Minibinder variants against a plant glutathione S-transferase

A tryptophan on one of the target's helices sits in the middle of this site, with tyrosines, aliphatic side chains and charged groups spread to either side. The target is a glutathione S-transferase from Pentapetalae, and the binder is a three-helix protein of 64 residues. However plausible they look, all structures and binding effects here are predictions, not measurements.

Target sequence: MNAWRALCIEGEDKEMHLKEAVESLEKIEQELIKGKCKFFGGESIGYLDVALGVISYWLPVWEEIGSMTIVDPIQFPATAGWMENFRNHPVVKDKLPPRDKMVVYFQWRSKEIGAKMASVTKS

Starting binder: PNVFERLKAIDTLSEEEKEKYAAEILERWNEIMDNKEDPEISKMADEDFKLIMKLSEKALRKIQ

Folding the sequences together gives this model.
């Protein structure tokens, strides 16, 4: 997930990871447009929904922490819609970690990874 | 095995089983976030994070 790497890394490499994340979203957008359904699995959760479901609830948190816009609803309307649909699915909605808990967790993890990367490059 | 390892065989699951599995994944993340200061859980969480990222990238390649 290049969006995660973009969160953890600064400078020129961050922009490269953001670009690669956008390219991956283009593929997701086209698949969702092709299916014309609420989920990758149609009207119910399928393989891709489960595999990519973490994006629906982690990516907005990463965008907030990094002050990034990755899933632009103008560029990726089907993807943005899918993310909302997945988060609101009855089996998902009630089990989602609270947004503020996710922010604290990923803010902490991104700083930990960033510090490790900086330590390696500066030593 | 790790709950995320079941993602490899998800195509064999019924619609109801896929929904249950999606819920199990979320329960695992809640447990991890609730125990982030436990070094053993934190170590396992690093492995789980890497695994789900790898499996997500594999799933994206199937779209291609």

The binder's second helix runs from target S44 past K95 to Y105, while its third passes target R109, W58 and Y47. Each round mutates the reference, meaning the best binder so far, beginning with the starting sequence.

Round 1 changes W to D at position 29 and A to G at position 59. The prediction is essentially unchanged. In helix 2, the aspartate stays against target W58 and adds a hydrogen bond to target Y57, while the glycine in helix 3 largely loses target Y47. Gain and loss may cancel, and the reference stays.

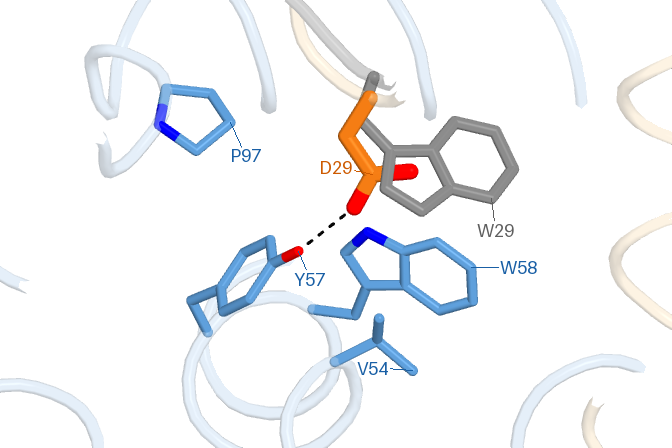
W to D at binder position 29 near target Y57 and W58, with the old side chain gray, the new one orange and target residues blue. The close-ups each come from a single predicted structure, whose polar contacts are dashed; the description keeps to bonds found in a majority of the models.

Round 2 changes K to A at position 18 and S to K at position 42. This variant comes out far ahead in the prediction. In helix 3, where serine only grazed target W108, lysine lies against W108 and R109 and forms a salt bridge with target E112. The alanine in helix 2 keeps target G46 and adds I45. Charge pairing and a closer fit may both contribute. The variant becomes the reference.

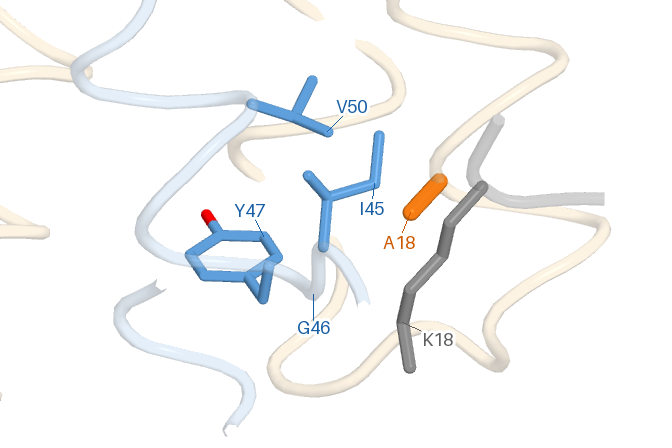
K to A at binder position 18, beside target I45, G46 and Y47.

Round 3 tries I to F at position 10 and A to Y at position 22. The predicted effect is negative. The tyrosine reaches from helix 2 to target V50, Y57, F86 and V92, hydrogen bonding with Y57 and the target V54 backbone. However, binder L7 and loop position 10 lose their backbone hydrogen bonds to target Y47, so the added bulk may unsettle the fit.

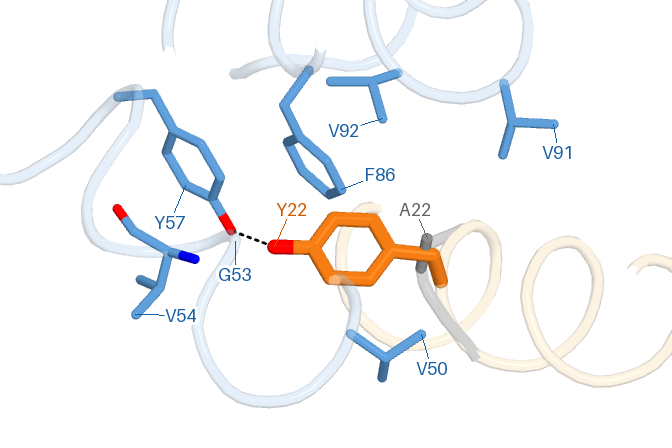
A to Y at binder position 22, among target V50, V54, Y57, F86 and V92.

Round 4 combines D to E at position 11, D to E at position 34 and M to D at position 53. Predicted binding holds level, and none is kept. Position 11 remains peripheral, and position 34 retains its salt bridge with target K101. In helix 3, aspartate trades packing for a hydrogen bond to the target M1 backbone and a salt bridge with target R5, apparently an even exchange.

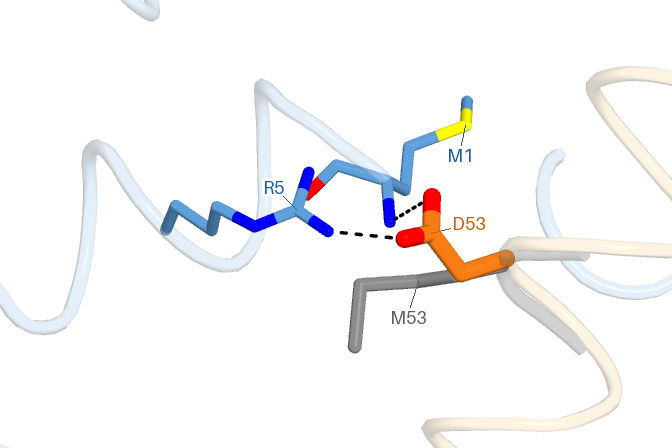
M to D at binder position 53, with target M1 and R5.

Round 5 changes I to Y at position 10 and K to M at position 36, both in loops. The variant is predicted to bind more weakly. Methionine keeps target Y105 and W108 and adds V104. The tyrosine still meets target Y47, but its backbone hydrogen bond disappears, a possible cost shared with round 3.

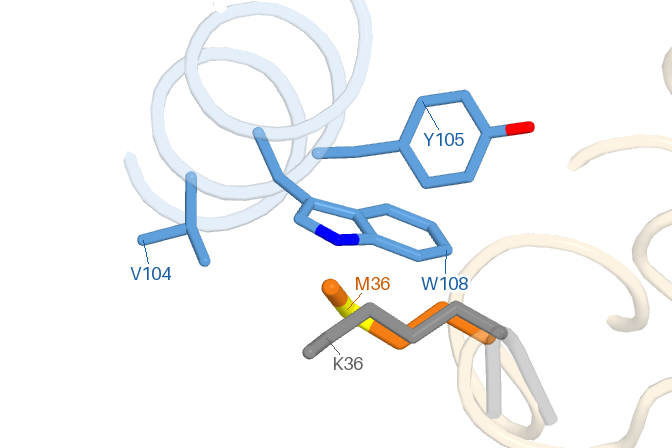
K to M at binder position 36, near target V104, Y105 and W108.

Round 6 pairs E to S at position 15 with A to W at position 59. It comes out behind in the prediction. The serine in helix 2 mostly loses target S44. The tryptophan meets target L48 in place of L52, and binder K62 loses target Y47, suggesting that the large ring displaces the end of helix 3.

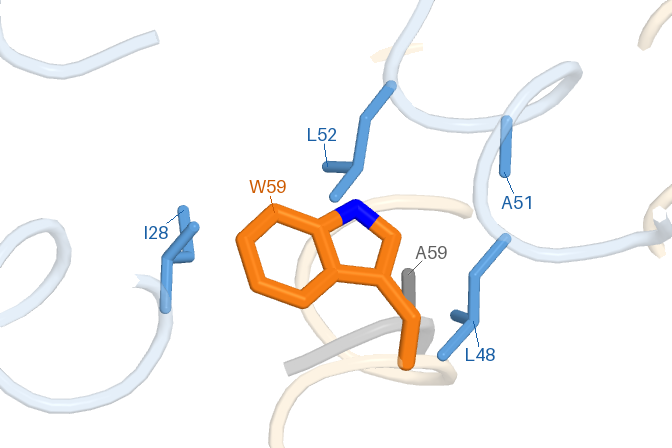
A to W at binder position 59, among target I28, L48, A51 and L52.

Round 7 introduces L to T at position 26 and K to F at position 62. Weaker binding is predicted. The leucine in helix 2 fills a pocket formed by target Y57, V92, K95 and L96, whereas the shorter threonine loses Y57 and V92. Position 62 keeps target Y47 and L48, so the underfilled pocket seems the likelier cause.

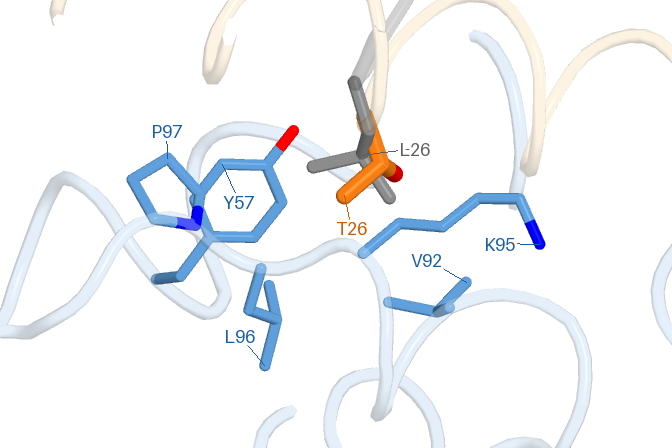
L to T at binder position 26, with target Y57, V92, K95 and L96.

Round 8 changes I to G at position 10, W to E at position 29 and N to Q at position 30. Their combined predicted effect is negative. Glycine keeps the backbone hydrogen bond to target Y47 but has no side chain to rest on it. Glutamate hydrogen bonds to target Y57 and loses Y105. Glutamine gives up the asparagine's hydrogen bond to the target K95 backbone. Any of these losses could matter.

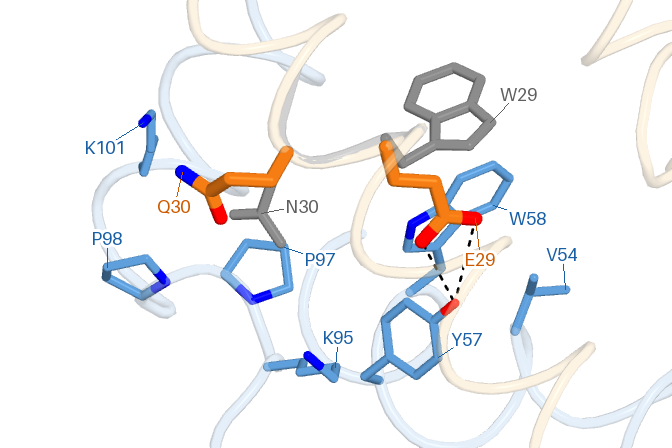
W to E at binder position 29 and N to Q at position 30, near target Y57, W58, K95 and P97.

Round 9 tries K to L at position 36, K to Q at position 42 and A to L at position 59. The variant falls behind in the prediction. Position 36 loses target W108, and position 59 moves from target L52 to Y47 and L48. Neutral glutamine cannot keep the salt bridge to target E112, which plausibly accounts for part of the decline.

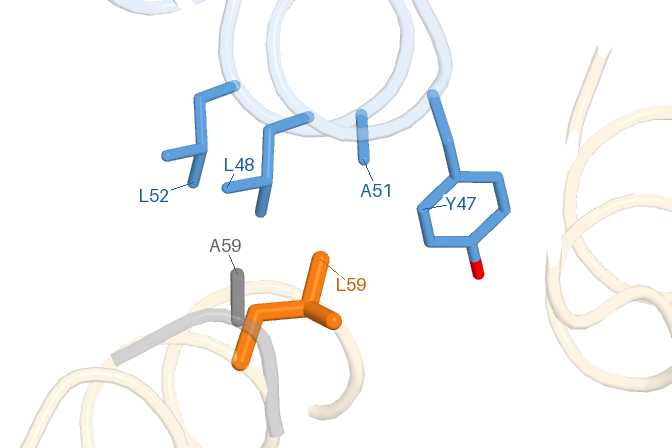
A to L at binder position 59, beside target Y47, L48 and L52.

Round 10 changes I to M at position 25 and L to E at position 26. The pair is predicted to bind far more weakly. Methionine settles against target V50. Glutamate retains the leucine's neighbours and hydrogen bonds to target Y57, but burying a charge in this largely nonpolar pocket probably costs much more than that bond returns.

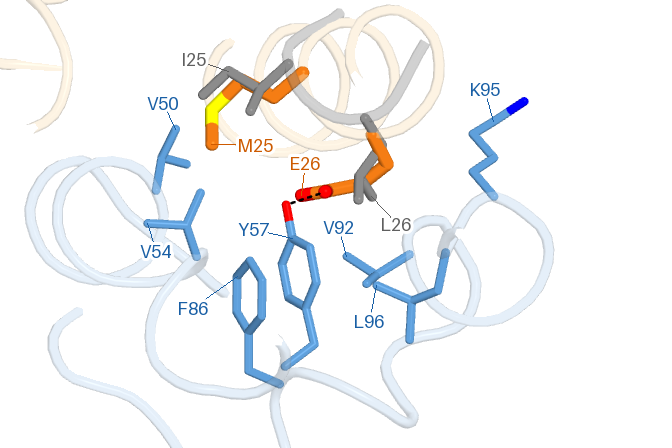
I to M at binder position 25 and L to E at position 26, among target V50, Y57, V92 and L96.

Round 11 combines L to F at position 7, L to F at position 26 and K to E at position 42. The predicted effect is strongly negative. Both rings touch more of the target, around Y47 and A51 from helix 1 and around V54 and F86 from helix 2. Glutamate, however, replaces the salt bridge to target E112 with a like charge. Repulsion is a likely cause, and crowding by the rings may add to it.

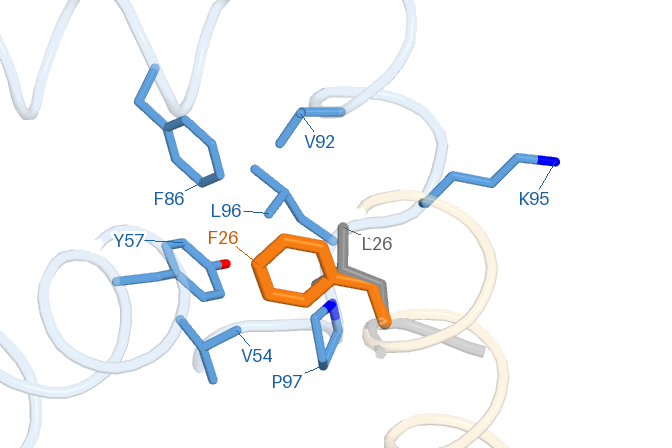
L to F at binder position 26, with target V54, Y57, F86 and V92.

Round 12 changes T to V at position 12 and A to Y at position 59. It comes out far behind in the prediction. Loop position 12 has little target contact either way. The tyrosine meets target L48 and L52, while binder K62 again loses target Y47. Crowding is plausible, though the contacts do not explain so large a drop.

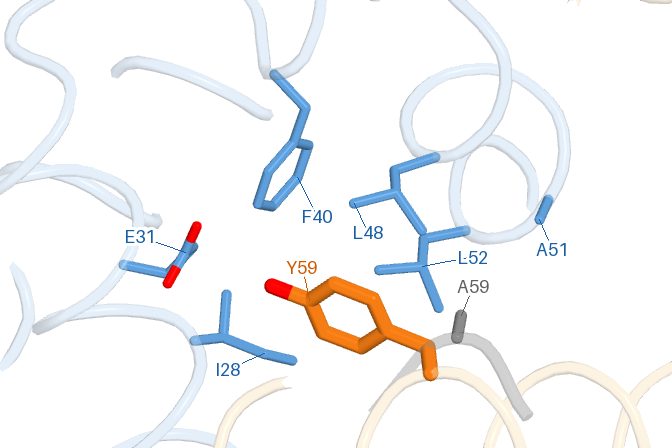
A to Y at binder position 59, near target F40, L48 and L52.

Round 13 tries E to G at position 19 and F to M at position 49. The prediction hardly moves, so the round 2 reference stands. Glycine gives up close contact with target I45, H89 and V91. In helix 3, methionine keeps target W4 and W58 and exchanges F106 for M1, perhaps serving as a comparable nonpolar filler.

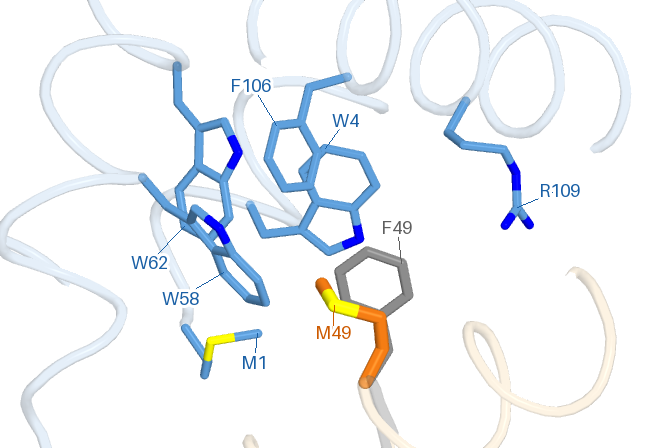
F to M at binder position 49, among target M1, W4, W58 and F106.

Round 14 pairs D to E at position 11 with E to P at position 15. The predicted effect is neutral, and neither is carried forward. Position 11 still only brushes target Y47, and proline rests against target S44 as the glutamate did.

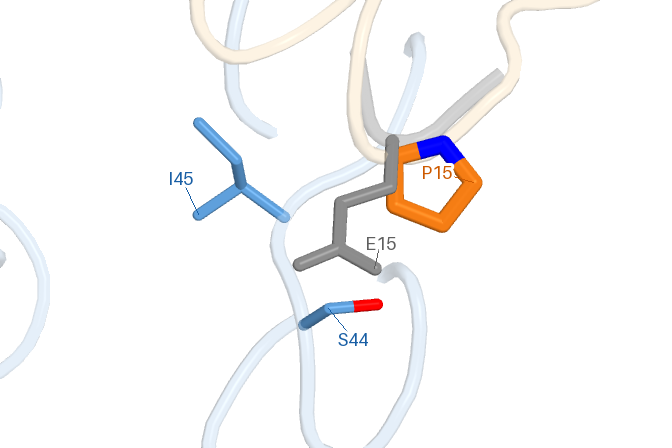
E to P at binder position 15, beside target S44 and I45.

Round 15 changes W to Q at position 29 and F to H at position 49. The variant is predicted to bind more tightly and becomes the reference. Glutamine loses target Y105 but stays against target W58 and now hydrogen bonds to it. Histidine gives up most of the phenylalanine's contact with target W4, W58 and F106. The new hydrogen bond may explain the gain, although neither mutation is tested alone.

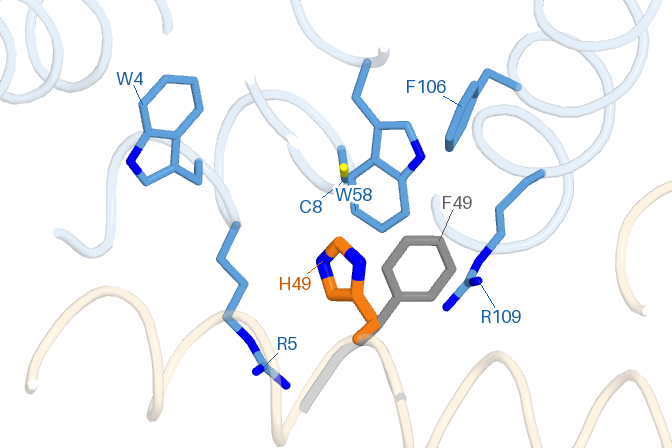
F to H at binder position 49, with target W4, W58, F106 and R109.

Round 16 changes H to F at position 49, S to I at position 56 and K to L at position 62. These come out ahead in the prediction and are kept. The restored phenylalanine sits among target W4, W58 and W62. Isoleucine rests on target L52, which serine scarcely reached, and leucine keeps target Y47 and L48. Binder K58 also gains a hydrogen bond to target Y47. A more nonpolar face on helix 3 appears to suit this surface.

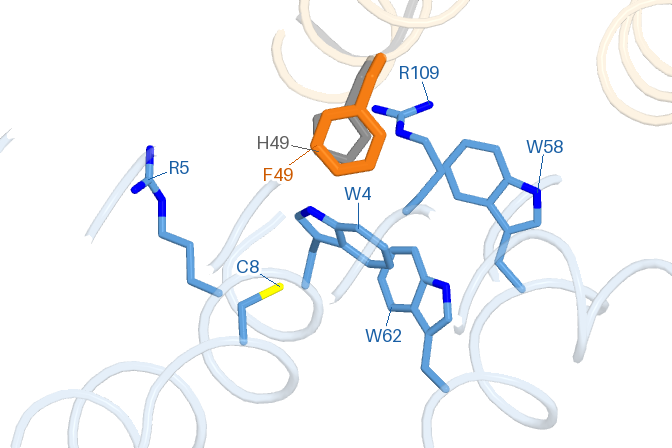
H to F at binder position 49, among target W4, W58 and W62.

The round 16 variant is the best overall, far ahead of the start in the prediction. It differs from the starting binder by A18, Q29, K42, I56 and L62.

Final binder: PNVFERLKAIDTLSEEEAEKYAAEILERQNEIMDNKEDPEIKKMADEDFKLIMKLIEKALRLIQ

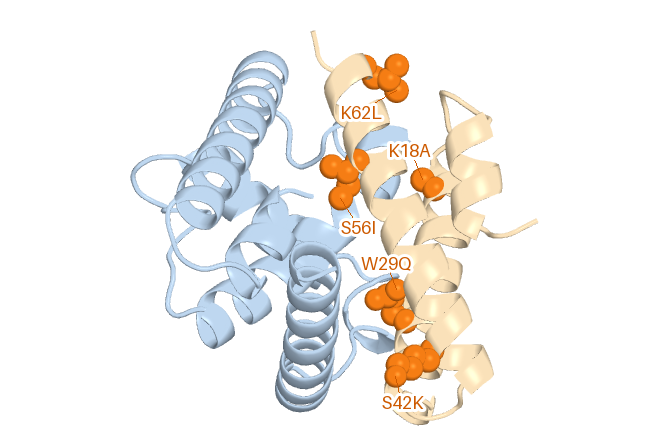
The whole final complex, with the target pale blue, the binder pale orange and side chains that differ from the start as orange spheres.

Against this target, the predictions favor well-fitted nonpolar side chains bordered by complementary charges, although mutations always come in groups and individual roles remain inferences. Binder L26 fills the pocket at target Y57 and V92, binder M33 covers the patch around target Y105, and binder I56 and L62 meet target L52, Y47 and L48. Binder F49 suits the target's tryptophan cluster, though that position appears tolerant.

Among polar contacts, the predictions favor a positive side chain at binder position 42, facing target E112, and glutamine at position 29, hydrogen bonding to target W58. The best design also keeps the hydrogen bonds from binder N30 to the target K95 backbone and from the backbone of binder L7 and I10 to target Y47. Binder E27, D34 and D46 pair with the target's basic residues.

The predictions disfavor variants with a shorter, charged or aromatic replacement for binder L26, a neutral or acidic replacement for K42, a bulky side chain at position 59, or an aromatic residue or glycine at position 10. Touching more of the target does not by itself improve predicted binding, so size and charge need to suit each spot.